The target was a HicB family antitoxin from *Glycomyces*, part of a type II toxin-antitoxin system; the sequence shown may be only one domain of it. HicB proteins neutralize partner toxins called HicA.

Target sequence: MTYKVTAKAWEHGWELHIEGIGVTQSEGFEDAEAMVRDYLELDGLDSASPIDITFEFRGSDSLQAA

The binder was a nanobody, a single antibody domain whose three variable loops (CDR1 to CDR3) make most of its contacts.

Starting binder sequence: QVQLQESGGGLVQAGGSLRLSCAASGGTSRLRGMAWFRQAPGKAREFAAGILFRDDSTDYEDSVKGRFTISRDNAKNTMYLQMNSLKPEDTAVYYCAATLIMLKRPSRTEDRYQYWGKGTQVTVSS

Residues are numbered straight along each chain, not by an antibody scheme. Every structure and every verdict here was computed from modelled interfaces; none was measured.

The site on the target combined helical residues Met35, Asp38, Tyr39 and Leu42, strand residues Glu15, Val23, Thr24 and Gln25, and loop residues Trp10 and Asp43. It was thus part greasy, part acidic. In the starting model, the binder's Arg32 in CDR1 met target Tyr39 and Asp43, and Arg54 in CDR2 lay against Leu42. CDR3 did the rest: Ile101 covered Val23, Thr24 and Gln25; Met102 paired backbone to backbone with Val23 and reached the helix; Leu103 touched Gln25; and Arg112 bridged to Glu15 beside Trp10.

The first mutant carried L103P in CDR3, where Leu103 rested on target Gln25. Set against the best design so far, here the starting one, it was predicted to bind more weakly, by a plain margin. The model gave no dependable placement for Pro103. Proline's short, rigid ring probably could not replace leucine's flexible side chain. Leu103 stayed.

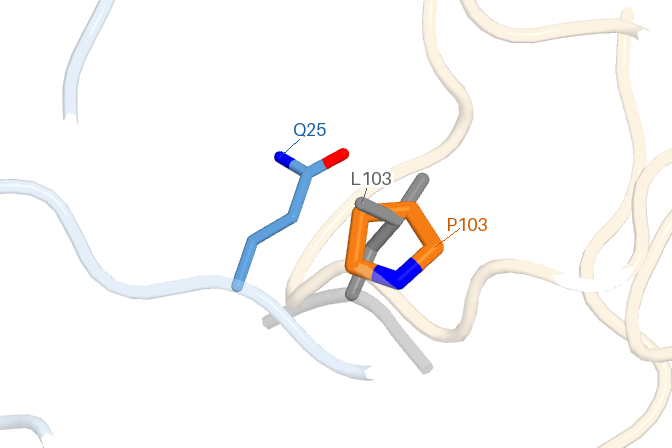
Close-up of L103P beside target Gln25, with the old side chain in gray, the new one in orange and the target in blue. Throughout, dashed lines are the polar contacts of just the one model drawn; the text counts only contacts that most of the models share.

The next replacement was D111N, late in CDR3, where Asp111 only grazed target Trp10. Through it, the binder's predicted affinity for the target rose plainly. Asn111 now lay firmly against Trp10, while Arg112 lost its packing on Glu15 but kept the salt bridge. A neutral amide is probably easier to settle against an aromatic ring than a charged carboxylate. D111N was carried forward.

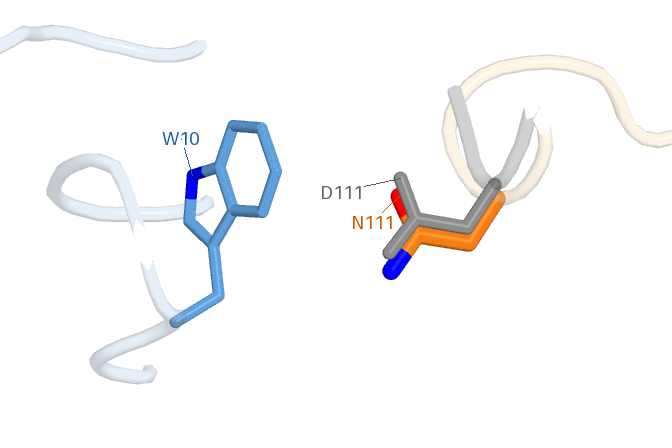
Close-up of D111N beside target Trp10.

Two replacements were then made together: R32I in CDR1 and R105D in CDR3. Arg32 had hydrogen-bonded to target Tyr39 and bridged to Asp43; Arg105 had bridged to target Glu27. With both in place, the best design so far remained much the better binder by prediction. Neither new side chain had a reliable position. Both changes removed a positive charge facing an acidic residue, a likely cause, though the pair cannot be untangled. Neither was kept.

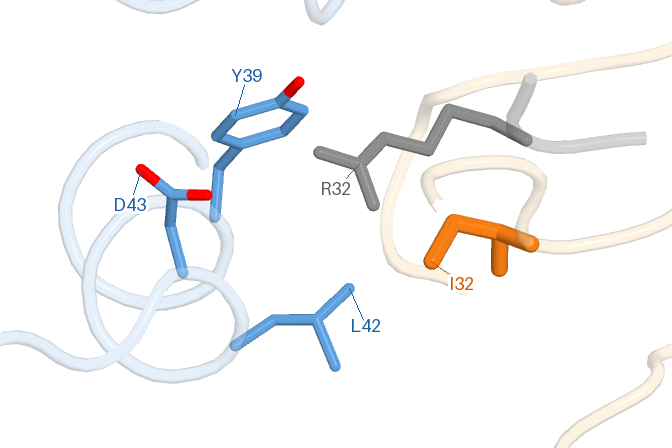
Close-up of R32I near target Tyr39, Leu42 and Asp43.

I101T altered the CDR3 residue that covered target Val23, Thr24 and Gln25. The computed verdict was strongly unfavorable. No trustworthy contacts could be assigned to Thr101. Threonine is smaller and more polar than isoleucine, so it probably covered Val23 less well. Ile101 was retained.

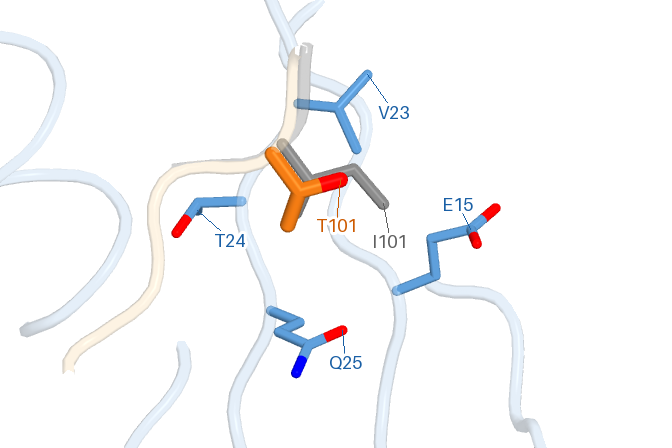
Close-up of I101T, laid onto the earlier design's pose, near target Glu15, Val23, Thr24 and Gln25.

R112Y replaced the arginine that packed on target Trp10, bridged to Glu15 and hydrogen-bonded to Gln25. Its predicted effect on this binder was a large loss of affinity. Tyr112 could not be placed with confidence. Tyrosine is aromatic but uncharged, so it could not have restored the salt bridge. Arg112 remained.

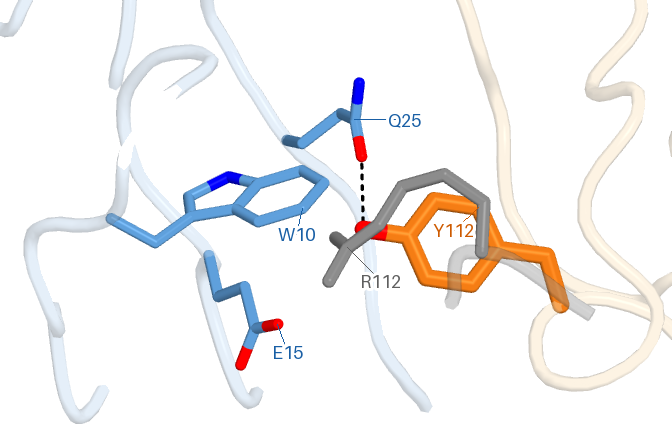
Close-up of R112Y near target Trp10, Glu15 and Gln25.

R112T tried a small polar residue at the same position, in place of the same contacts with Trp10, Glu15 and Gln25. For this binder, the replacement was predicted to hinder binding severely. Thr112 had no clear position in the model. It lacks both the charge and the length of arginine, which probably left Glu15 unanswered. The best design so far was unchanged.

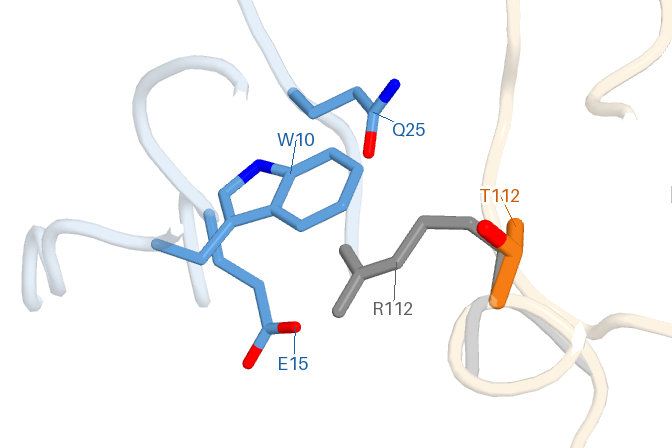
Close-up of R112T, laid onto the earlier design's pose, near target Trp10, Glu15 and Gln25.

M102T and L103Y were introduced together in CDR3. Met102 held target Val23 and Thr24 through its backbone and packed on Thr24, Tyr39 and Leu42; Leu103 lay on Gln25. Compared with the best design so far, the double mutant was predicted to bind far more weakly. Neither new residue was confidently placed. Threonine's small side chain probably covered Tyr39 and Leu42 poorly, but the share owed to L103Y is unknown. Both original residues stayed.

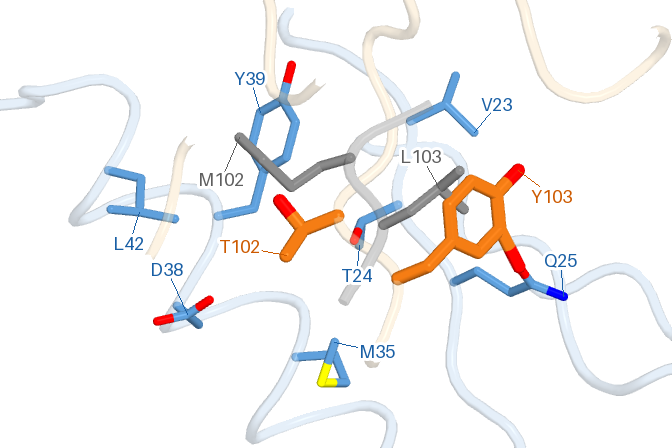
Close-up of M102T and L103Y near target Val23, Thr24, Gln25, Met35, Asp38, Tyr39 and Leu42.

L103N put a polar amide where Leu103 had packed on target Gln25. Through this replacement, the binder's predicted affinity fell steeply. The contacts of Asn103 could not be resolved. Although Gln25 is itself polar, the position seemed to depend on leucine's nonpolar bulk, which asparagine lacks. Leu103 was kept.

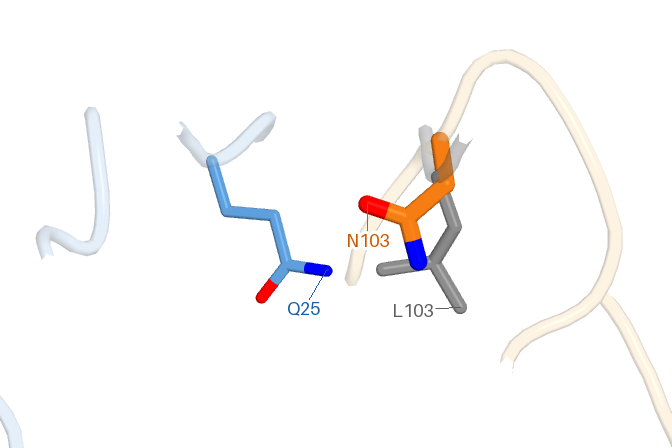
Close-up of L103N beside target Gln25.

R112K kept a positive charge opposite target Glu15, at the position that also touched Trp10 and Gln25. With the lysine in place, the best design so far was still predicted to be much the better binder. Lys112 took up no well-defined position. Charge alone was evidently not enough in the model; arginine's broader, flat head group can bond and stack in ways lysine's single amine cannot. Arg112 stayed.

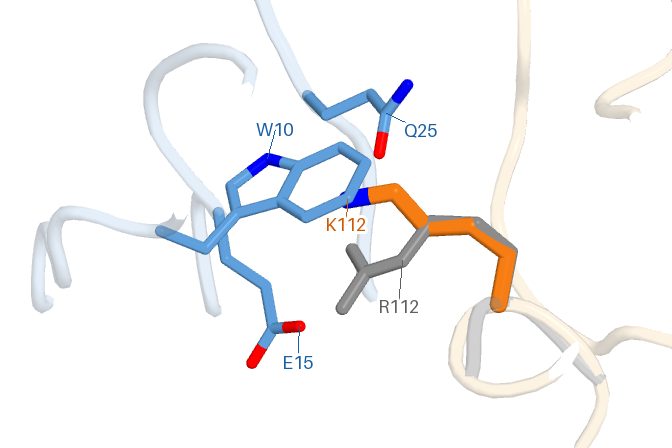
Close-up of R112K, laid onto the earlier design's pose, near target Trp10, Glu15 and Gln25.

L100Y changed a CDR3 residue that made only marginal contact with target Val23. The computed verdict was favorable, by a plain margin. Tyr100 packed properly on Val23, even as Arg105 lost its salt bridge with Glu27. Tyrosine's larger ring probably offered more surface to the valine. L100Y joined D111N in the best design so far.

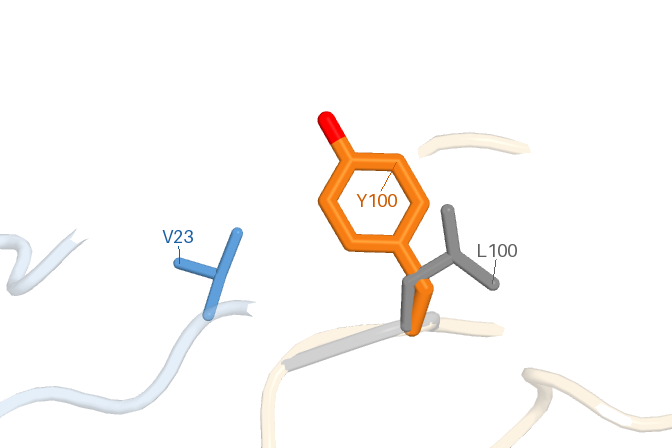
Close-up of L100Y beside target Val23.

Y100G and R112E came as a pair. Tyr100 packed on target Val23; Arg112 held Trp10, Glu15 and Gln25. Their predicted joint effect was a great loss of affinity. Neither replacement had a dependable pose. Glycine has no side chain to cover Val23, and glutamate would be expected to repel Glu15, but the two effects were not separated. Both were dropped.

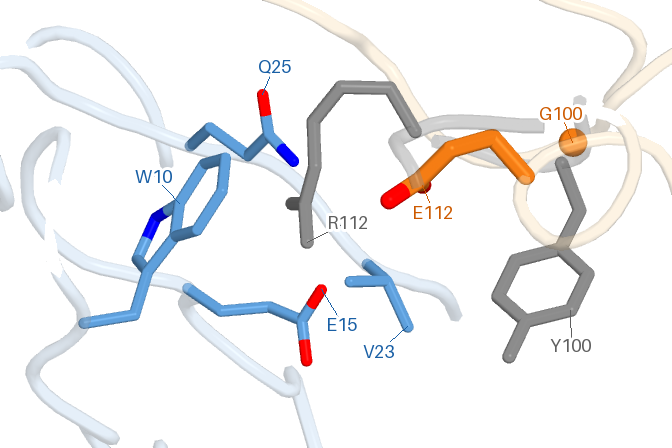
Close-up of R112E and Y100G near target Trp10, Glu15, Val23 and Gln25.

R54L replaced the CDR2 arginine, which by now bridged to target Asp38 as well as packing on Leu42. For this binder, it was predicted to hinder binding severely. Leu54 still packed on Leu42, but the bridge to Asp38 was gone, as were Arg32's bridge to Asp43 and Met102's packing on Thr24. An uncharged leucine could keep the greasy contact but not the ionic one, which probably mattered. Arg54 stayed.

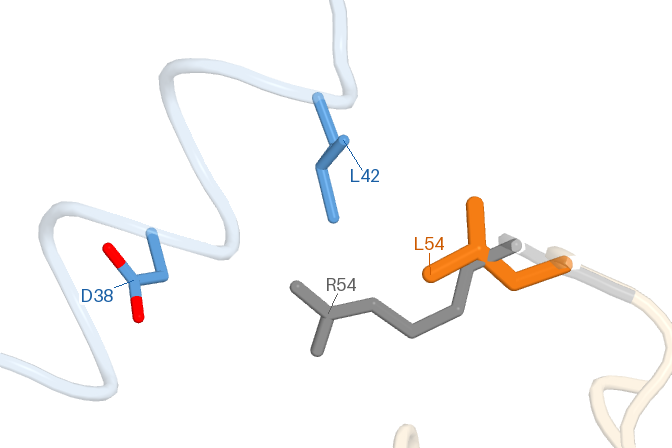
Close-up of R54L near target Asp38 and Leu42.

L103N returned, now with K104R beside it. Leu103 packed on target Gln25 and Lys104 on Met35. Measured against the best design so far, this mutant was predicted to bind far more weakly. Neither side chain was placed with confidence. L103N had fared just as badly alone, so it may explain the result; K104R on its own remained untested. Neither was adopted.

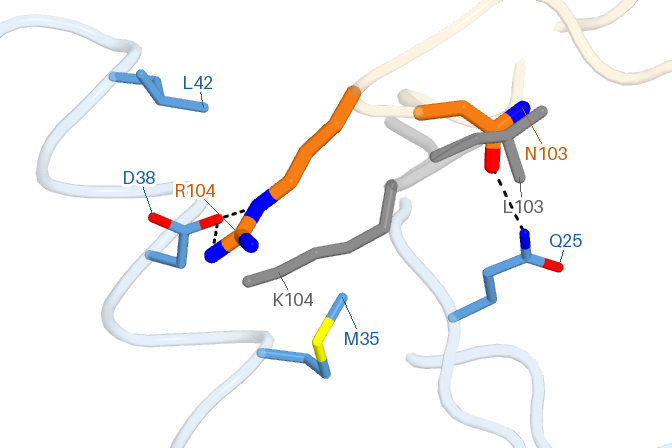
Close-up of K104R and L103N near target Gln25, Met35, Asp38 and Leu42.

R112T was also tried again, this time in the design carrying Tyr100, where Arg112 still held Trp10, Glu15 and Gln25. Through it, the predicted affinity again dropped sharply. Thr112 once more lacked a clear pose. The new neighbor had evidently not removed the need for a long, charged side chain here. Arg112 was retained.

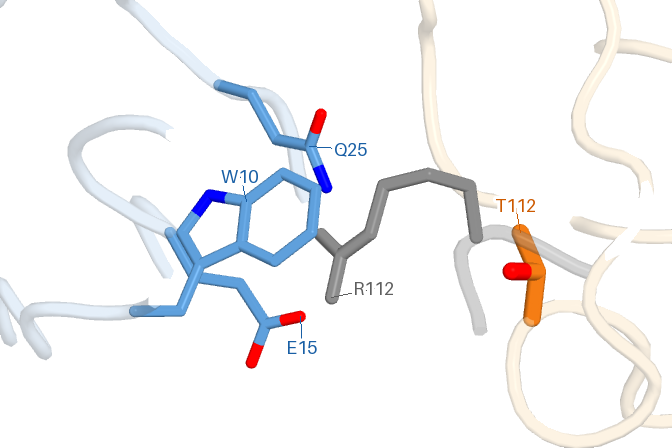
Close-up of R112T near target Trp10, Glu15 and Gln25.

R54L and Y100N were combined next, replacing the bridge to target Asp38 and packing on Leu42 at one position, and the packing on Val23 at the other. With both made, the best design so far stayed the far better binder by prediction. No contacts could be trusted for either new residue. The loss of Arg54's charge probably contributed, since R54L had done poorly alone, but this mutant did not isolate Y100N. Neither was kept.

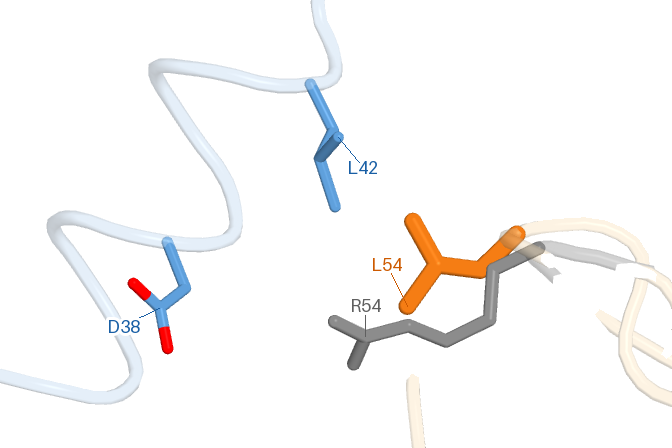
Close-up of R54L near target Asp38 and Leu42.

R112M set a long, nonpolar side chain in place of the arginine at Trp10, Glu15 and Gln25. The computed verdict was strongly unfavorable. Met112 had no settled position. Methionine has reach but no charge, so length without an ionic partner for Glu15 was probably insufficient. Arg112 stayed.

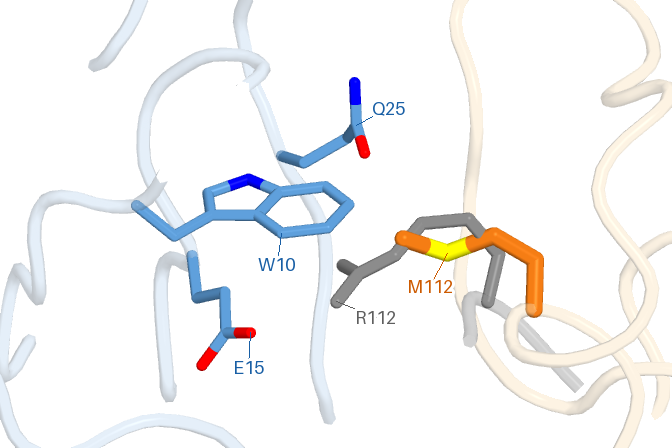
Close-up of R112M near target Trp10, Glu15 and Gln25.

Y100N was then made alone, at the tyrosine packed on target Val23. Its predicted effect was to lower affinity greatly. Asn100 hardly met Val23. A small, polar amide is a poor match for a nonpolar valine, which probably accounts for at least part of the loss. Tyr100 remained.

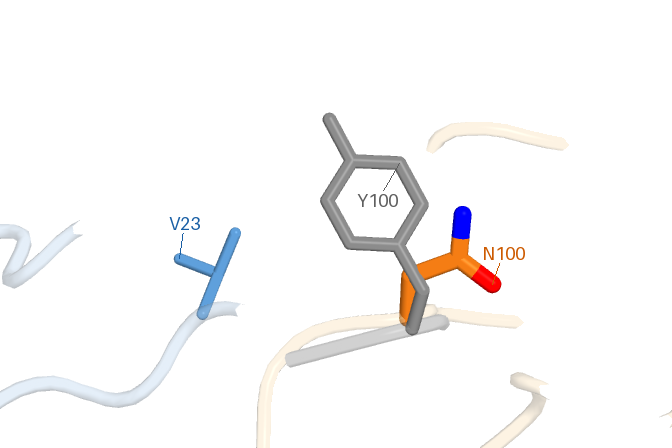
Close-up of Y100N beside target Val23.

R112I offered a branched, nonpolar side chain in place of Arg112's contacts with Trp10, Glu15 and Gln25. For this binder, it was predicted to hinder binding severely. Ile112 could not be confidently located. Like methionine, it could not answer the charge of Glu15. Arg112 was kept.

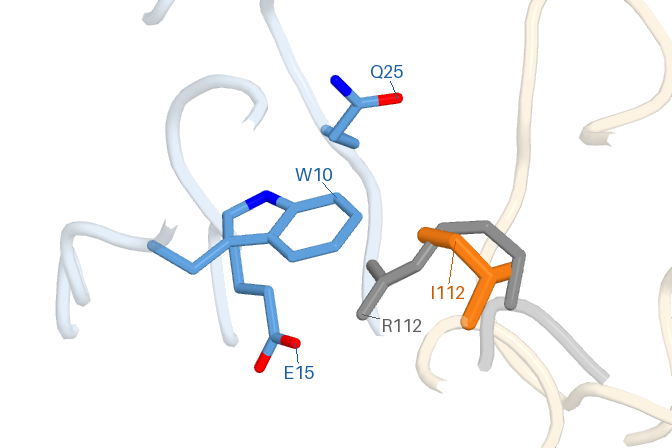
Close-up of R112I near target Trp10, Glu15 and Gln25.

R54H and M102W were made together. Arg54 bridged to target Asp38 and packed on Leu42; Met102 paired with Val23 and Thr24 through its backbone and packed on Thr24, Tyr39 and Leu42. Compared with the best design so far, the double mutant was predicted to bind more tightly, by a plain margin. His54 moved its packing to Asp43. Trp102 kept the backbone bonds, spread over Met35, Asp38 and Asp43 as well as the earlier contacts, and gained a hydrogen bond to Asp43. Tryptophan's large aromatic surface probably helped offset the lost arginine bridge, though the two replacements were never separated. Both were carried forward.

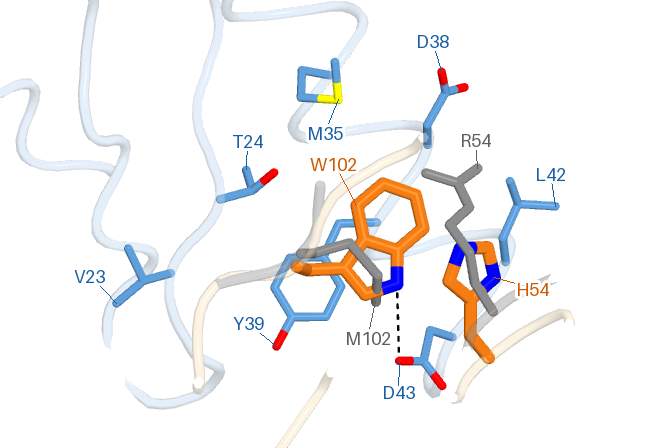
Close-up of M102W and R54H near target Val23, Thr24, Met35, Asp38, Tyr39, Leu42 and Asp43.

That mutant was the overall best, carrying R54H, L100Y, M102W and D111N, and was predicted to bind far more tightly than the starting design. In its model, Lys104 also bridged to Asp38.

Final binder sequence: QVQLQESGGGLVQAGGSLRLSCAASGGTSRLRGMAWFRQAPGKAREFAAGILFHDDSTDYEDSVKGRFTISRDNAKNTMYLQMNSLKPEDTAVYYCAATYIWLKRPSRTENRYQYWGKGTQVTVSS

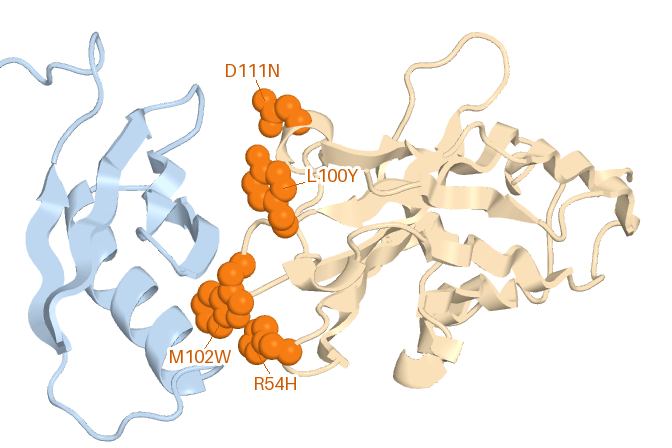
The whole final complex, with the target in pale blue, the binder in pale orange and the side chains that differ from the start as orange spheres.

For this target, the predictions favored a CDR3 that joined nonpolar cover to well-placed charge. Position 112 gave the clearest lesson: arginine suited Trp10, Glu15 and Gln25, and no substitute matched it, not even lysine. Near Val23, the predictions favored tyrosine at 100 and isoleucine at 101, and disfavored small or polar replacements. Leucine suited 103 beside Gln25; proline and asparagine did not. Asparagine was preferred to aspartate at 111, against Trp10.

Over the helix, a broad aromatic at 102 looked promising, but only alongside histidine at 54. Position 54 did poorly with leucine while Met102 was present, so an arginine there should not be traded for a purely greasy residue without compensation elsewhere. Keeping positive charge near Asp38 and Asp43, from Lys104 and Arg32, also seemed prudent, though neither residue was tested alone. The bridge from Arg105 to Glu27 appeared dispensable, since predicted binding improved when L100Y cost the design that contact.